Scientist: What surface of the target does the binder cover?

Colleague: An aromatic strand face and its neighbouring loops, on a cold shock domain-containing protein from Alphaproteobacteria. All structures and binding outcomes here are computed, not measured.

Scientist: The target sequence is: MTTGTVKYVGPDGGWGFISRDDKQPKMFVHISEEQAAGFDEIVKGQRWAFTLKTTEDGRTSATDLKWIG

The starting minibinder, our first reference, is: SRRMIRAMKKNFEDIMKDEDAETMAQQFINYLKDIMAEAKAAAAGKPPKKKPLSKREAELAAIAPEMIPIIKELLEKRRAAQ

How does predicted affinity change with E19D, Q27E, F28Q and K50R?

Colleague: It falls. In the binder's first loop, the shorter Asp19 loses the salt bridge to target Lys26. On helix 2, Glu27 loses the hydrogen bonds to the backbone of target Lys26 and Phe28, probably because a carboxylate cannot donate as an amide does. Gln28 gives up contact with the target's Phe28, and loop residue Arg50 stays clear of the target. The losses cannot be weighed separately.

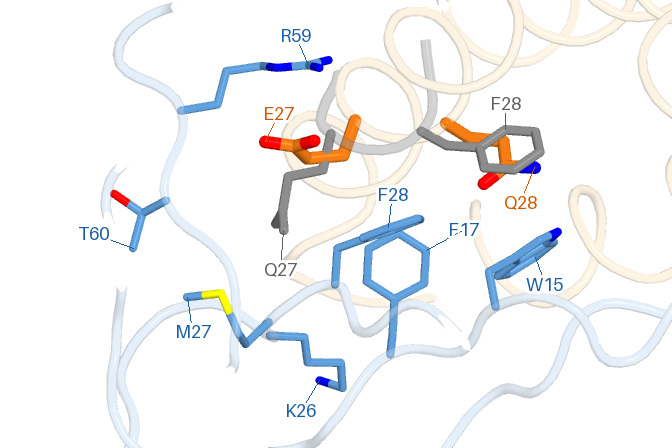
Q27E and F28Q near target Trp15, Phe17, Lys26 and Phe28, with old side chains gray, new ones orange and target residues blue. Each close-up shows one of several predicted models, with close polar atoms joined by dashes; only those that persist from model to model count as bonds in the text.

Scientist: Do M4W, M24L and F28Y strengthen or weaken the complex?

Colleague: They are predicted to weaken it. Trp4, on helix 1, still meets target Pro11 and Asp12, and Leu24, on helix 2, still meets target Tyr8, Phe17 and Lys26. Tyr28 even adds a hydrogen bond to target Trp15. These contacts don't explain the decline.

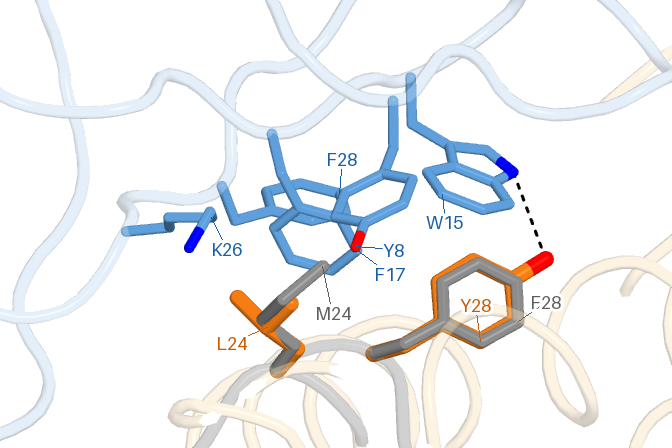
M24L and F28Y beside target Tyr8, Trp15, Phe17, Lys26 and Phe28.

Scientist: How do N11Q, T23S and A62K affect the favourability of binding?

Colleague: It goes up in the prediction, so this variant becomes the reference. Gln11, on helix 1, keeps the hydrogen bond to target Val9's backbone but leaves Pro11. Ser23, on helix 2, only grazes target Pro25, where threonine rested, and Lys62, on helix 3, has no lasting contact. Nothing here clearly accounts for the gain.

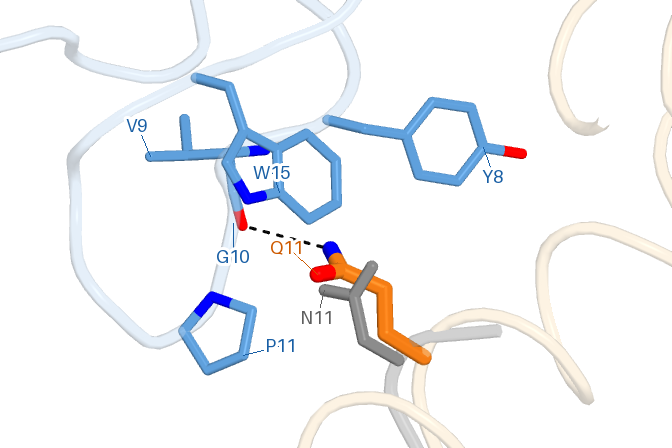
N11Q beside target Tyr8, Val9 and Pro11.

Scientist: What happens to affinity with D18M, Y31D, R56H and L60S?

Colleague: Predicted affinity falls. In the first loop, Met18 cannot keep aspartate's salt bridges to target Lys7 and Lys26 or its hydrogen bond to Tyr8. Asp31, on helix 2, loses target His30. On helix 3, His56 drops the bond to target Asp12's backbone, while Ser60 remains marginal. The lost polar contacts may share the blame.

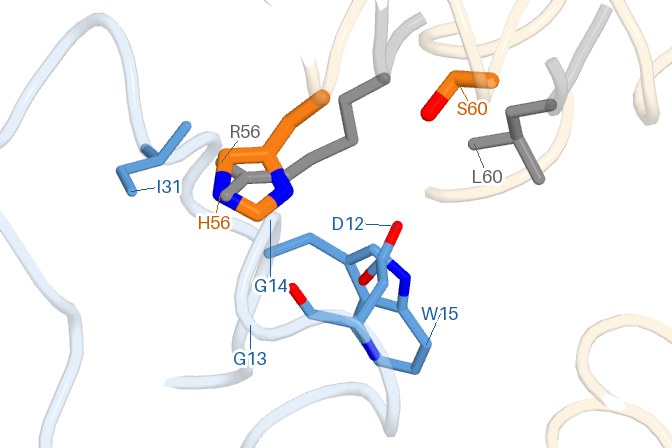
R56H and L60S near target Asp12, Gly14, Trp15 and Ile31.

Scientist: Is the complex stronger or weaker with Q27W, F28L, N30E and L60H?

Colleague: Weaker, as modelled. Trp27 reaches target Arg59, Thr60 and Ser61 but gives up glutamine's bonds to the strand and adjoining loop. Leu28 still meets the target's aromatic rings, and His60 bonds to target Asp12. Glu30, on helix 2, brings negative charge near target Asp57, as does binder Asp34 now. Repulsion and lost bonds may outweigh the added contact.

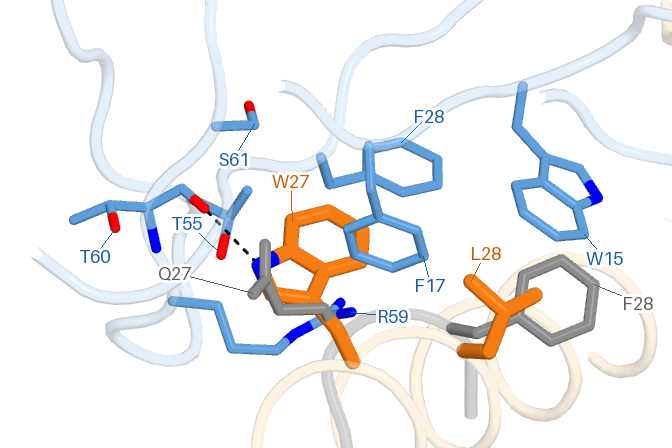
Q27W and F28L near target Trp15, Phe17, Phe28 and Arg59.

Scientist: Does S23L alone make binding more or less favourable?

Colleague: Less, by prediction. Leucine settles against target Pro25, which serine only brushed, while binder Arg56 loses some contact with target Asp12. The cause is unclear, but more hydrophobic contact here brings no computed benefit.

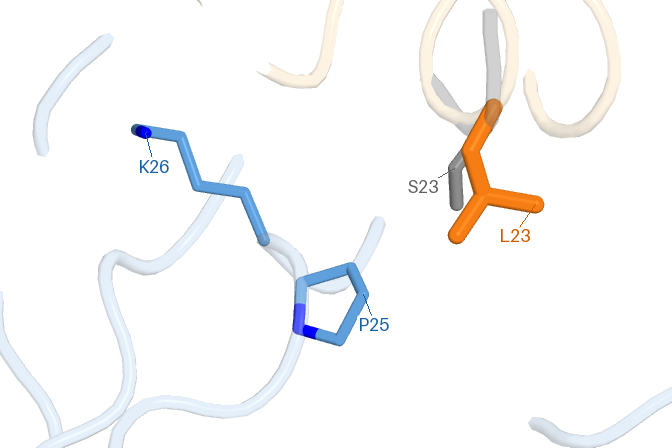
S23L beside target Pro25 and Lys26.

Scientist: How does affinity respond to D18A, D20Q and F28L?

Colleague: Predicted affinity drops. Ala18 loses the bridges to both target lysines. In the same loop, Gln20 trades a salt bridge with target Lys26 for a hydrogen bond. Leu28 leaves the target's Phe28, and binder Met8 and Phe12 slip off target Trp15. Both charge pairing and aromatic packing appear to suffer.

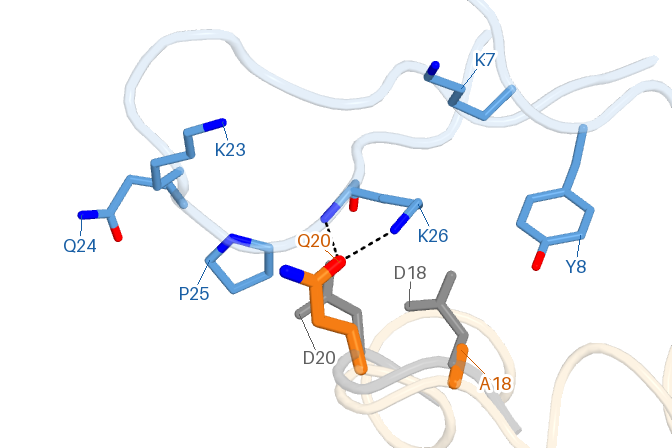
D18A and D20Q near target Lys7, Tyr8, Pro25 and Lys26.

Scientist: What do D18E, Y31T and R56E do to the complex?

Colleague: They weaken the modelled complex. Glu18 preserves the salt bridges, but Thr31 loses target His30, and Glu56 abandons the target's Asp12 to Gly14 loop for Ile31. Those two look more suspect, since a short side chain reaches less far and an acid suits an acidic loop poorly.

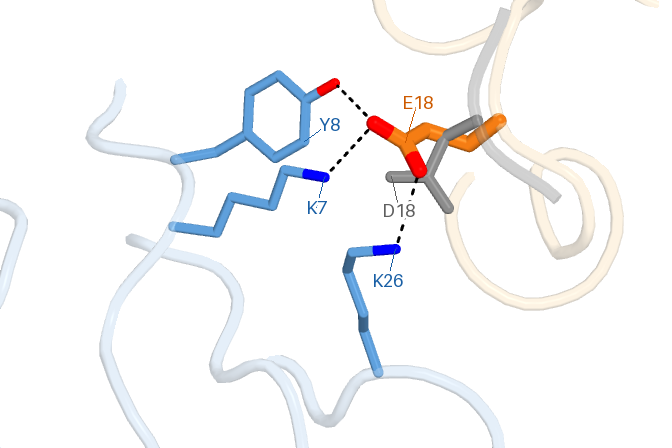
D18E beside target Lys7, Tyr8 and Lys26.

Scientist: How does Q11M affect favourability?

Colleague: Predicted favourability is about the same, so the reference keeps Gln11. Methionine gives up the bond to target Val9's backbone and lies along Tyr8 through Pro11 and against Trp15. Packing seems to compensate for the hydrogen bond.

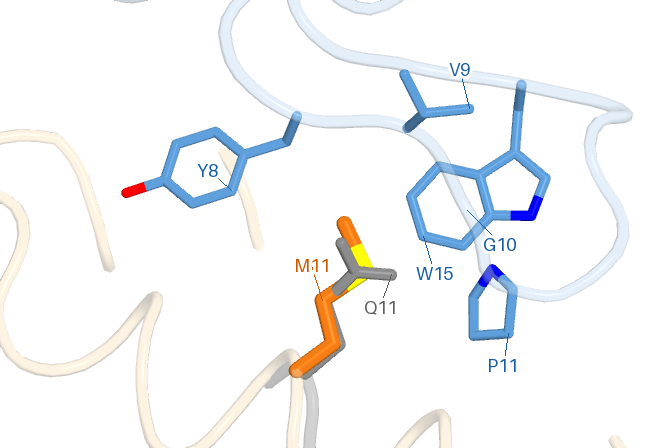
Q11M beside target Tyr8, Val9, Gly10, Pro11 and Trp15.

Scientist: Where does affinity go with A7M, F28L, Y31L and D34S?

Colleague: Down, in the prediction. Met7, on helix 1, meets target Pro11 just as alanine did. Along helix 2, Leu28 loses the target's Phe28, Leu31 loses His30, and Ser34 loses the salt bridge to Arg59. Leucines may cover this aromatic face less well than rings, though the lost bridge could also be responsible.

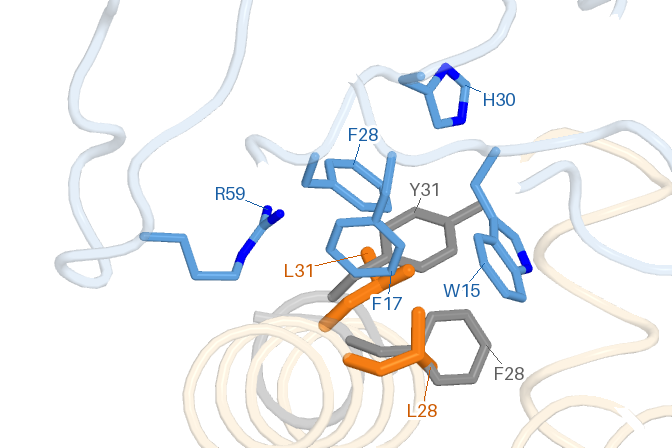
F28L and Y31L near target Trp15, Phe28 and His30.

Scientist: Do M4A, M8L, D20E and L60D tighten or loosen the complex?

Colleague: They are expected to loosen it. On helix 1, Ala4 no longer reaches target Pro11 or Asp12, and Leu8 loses Trp15, which suggests the methionines' length is useful. Glu20 keeps its bonds to target Lys26 but leaves Pro25, and Asp60 makes no stable contact. Binder Arg56 gains a salt bridge to target Asp12, apparently too little to compensate.

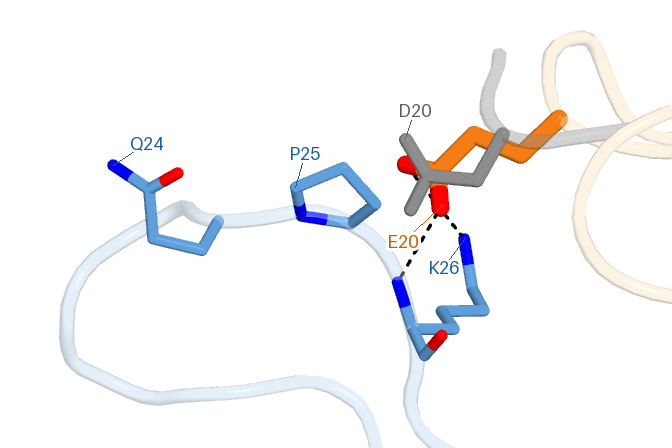
D20E beside target Gln24, Pro25 and Lys26.

Scientist: What is the effect of E57D on favourability?

Colleague: Computed favourability goes up, and this variant is the new reference. On helix 3, binder Asp57 hydrogen-bonds to target His30 as glutamate did, while binder Tyr31 loses its own bond to that histidine. The shorter acid may hold the bond with less flexibility to surrender, though the contacts don't establish that.

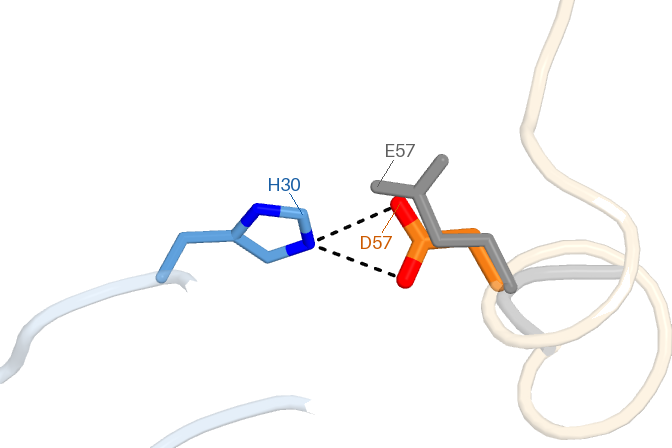
E57D beside target His30.

Scientist: How does affinity change with I15L, D18E and R56K?

Colleague: Predicted affinity holds steady, and the reference stays. Leu15, on helix 1, rests against target Tyr8 as isoleucine did, and Glu18 keeps both salt bridges. Lys56 has less contact with the target loop but retains the bond to Asp12's backbone. Preserving charge and bonding may be enough here.

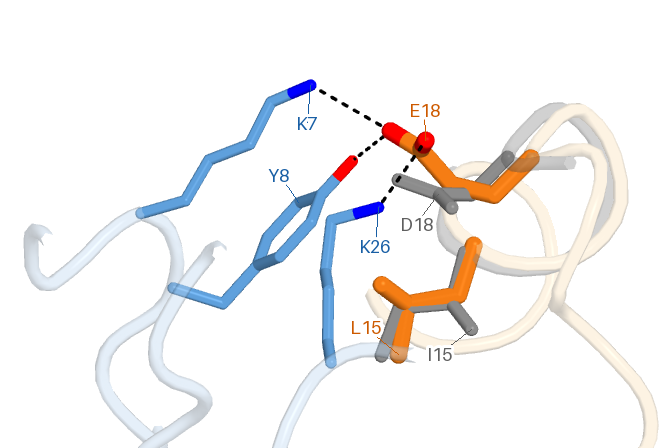
I15L and D18E near target Lys7, Tyr8 and Lys26.

Scientist: Does K10R strengthen or weaken the complex?

Colleague: Neither, as modelled, so it isn't kept. Both side chains are positive, and neither engages the target from this helix 1 position.

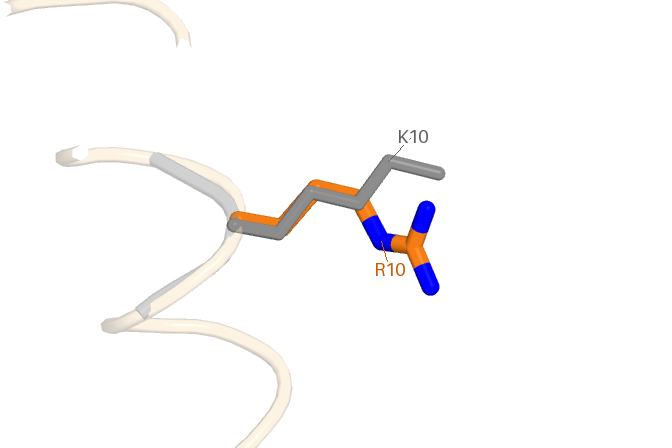
K10R, with no target residue close enough to be drawn.

Scientist: How favourable is binding with K10R, D18N, K33R and K50E together?

Colleague: More favourable by prediction, and all four enter the reference. Asn18 gives up the salt bridges but hydrogen-bonds to target Tyr8 and Lys26, while binder Gln11 and Asp14 gain contacts with Tyr8. Arg10, Arg33 on helix 2 and Glu50 stay off the target, though Glu50 removes a like-charge pairing with nearby Lys53. The interactions around Tyr8 may help, but only K10R has a variant to itself, and that is neutral.

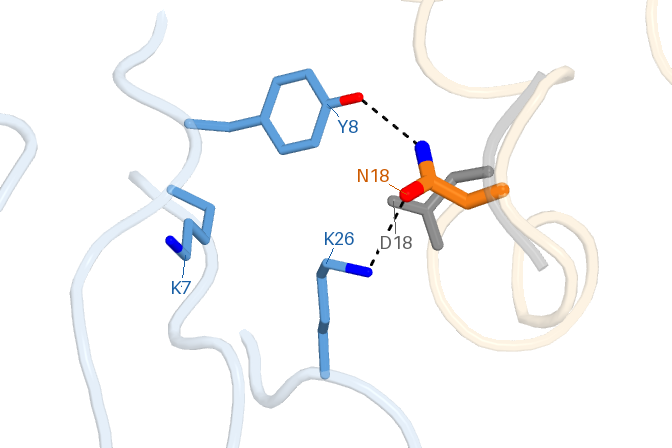
D18N beside target Lys7, Tyr8 and Lys26.

Scientist: What does D34T do to affinity?

Colleague: Predicted affinity falls. Aspartate pairs with target Arg59, whereas the neutral threonine makes no lasting contact. As the only edit, it points to that salt bridge being valuable.

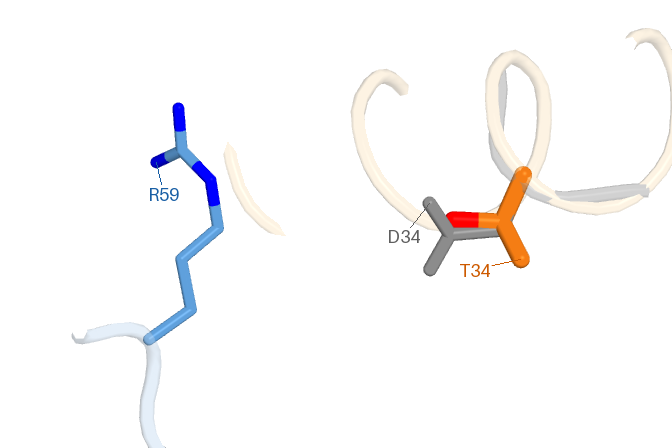
D34T near target Arg59.

Scientist: Is the complex stronger or weaker with L60M?

Colleague: About the same in the model, so Leu60 stays. Either side chain only skims target Asp12 and Trp15, which suggests a peripheral position. Binder Tyr31 loses contact with Trp15 at no evident cost.

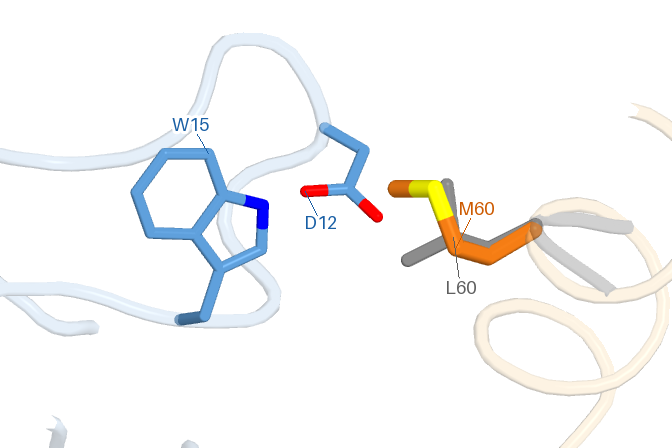
L60M near target Asp12 and Trp15.

Scientist: How does D20E on its own affect favourability?

Colleague: It goes down in the prediction. Glutamate keeps the salt bridge and backbone bond to target Lys26, and the contact with Pro25. However, binder Met8 leaves target Trp15, and binder Gln11 and Asp14 leave target Tyr8. The extra length may nudge helix 1 out of place.

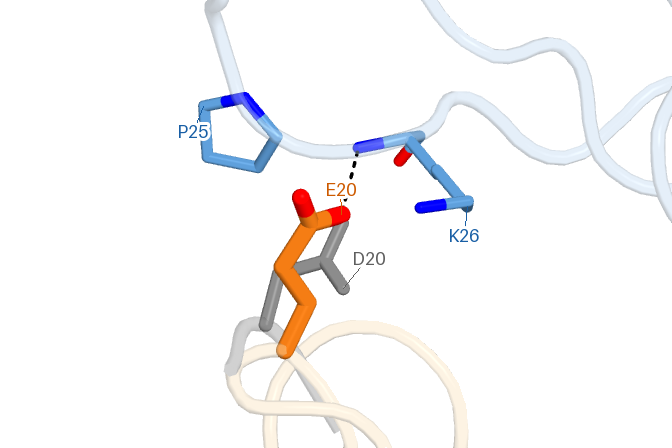
D20E beside target Pro25 and Lys26.

Scientist: And affinity with D20E, Q27I and F28I?

Colleague: Predicted affinity falls sharply. The same helix 1 contacts disappear as with D20E alone. Both isoleucines touch the target's aromatic rings, but Ile27's side chain cannot hydrogen-bond to the backbone of target Lys26 and Phe28. That, and the missing ring at binder position 28, may deepen the loss.

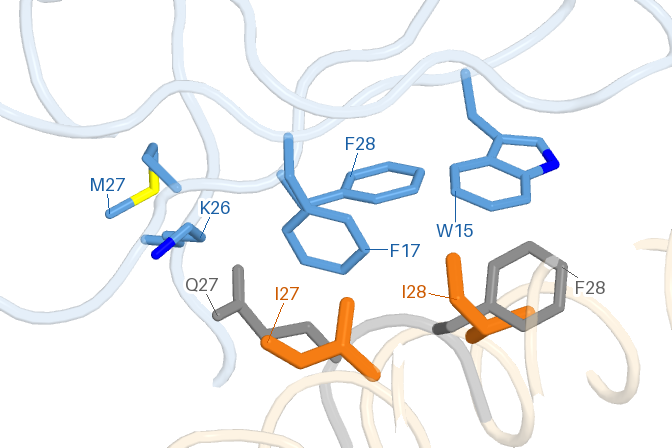
Q27I and F28I near target Trp15, Phe17, Lys26 and Phe28.

Scientist: Which design is best overall?

Colleague: The one carrying K10R, N11Q, D18N, T23S, K33R, K50E, E57D and A62K. It is predicted to bind far better than the start, with a confidently modelled interface.

Its sequence is: SRRMIRAMKRQFEDIMKNEDAESMAQQFINYLRDIMAEAKAAAAGKPPKEKPLSKRDAELAKIAPEMIPIIKELLEKRRAAQ

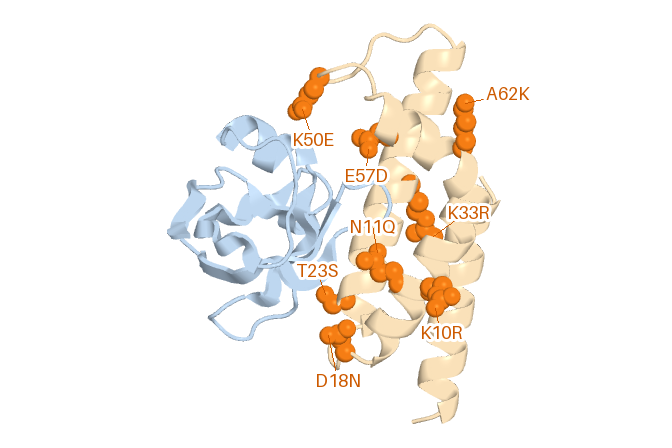
The final complex, with the target pale blue, the binder pale orange and side chains that differ from the start as orange spheres.

Scientist: So what does this target want from a binder?

Colleague: The predictions favour covering its Tyr8, Trp15, Phe17 and Phe28 with hydrophobic side chains: the binder's Met8, Phe12, Ile15, Met24, Phe28 and Tyr31, with Met4 over target Pro11. They also favour binder Gln27, whose amide bonds to the target backbone, although the evidence for these positions comes from combined edits.

Around that core, single edits support aspartates at binder positions 20, 34 and 57, facing target Lys26, Arg59 and His30. Position 18 appears to suit asparagine or an acid that can bond to target Tyr8 and Lys26, and position 56 a long basic side chain reaching target Asp12's backbone. Position 11 accepts glutamine or methionine.

The predictions argue against lengthening the acids at binder positions 20 and 57, removing the charge at 34 and putting leucine at 23. More tentatively, they disfavour replacing Gln27, losing the rings at 28 and 31, and adding negative charge near the target's Asp57.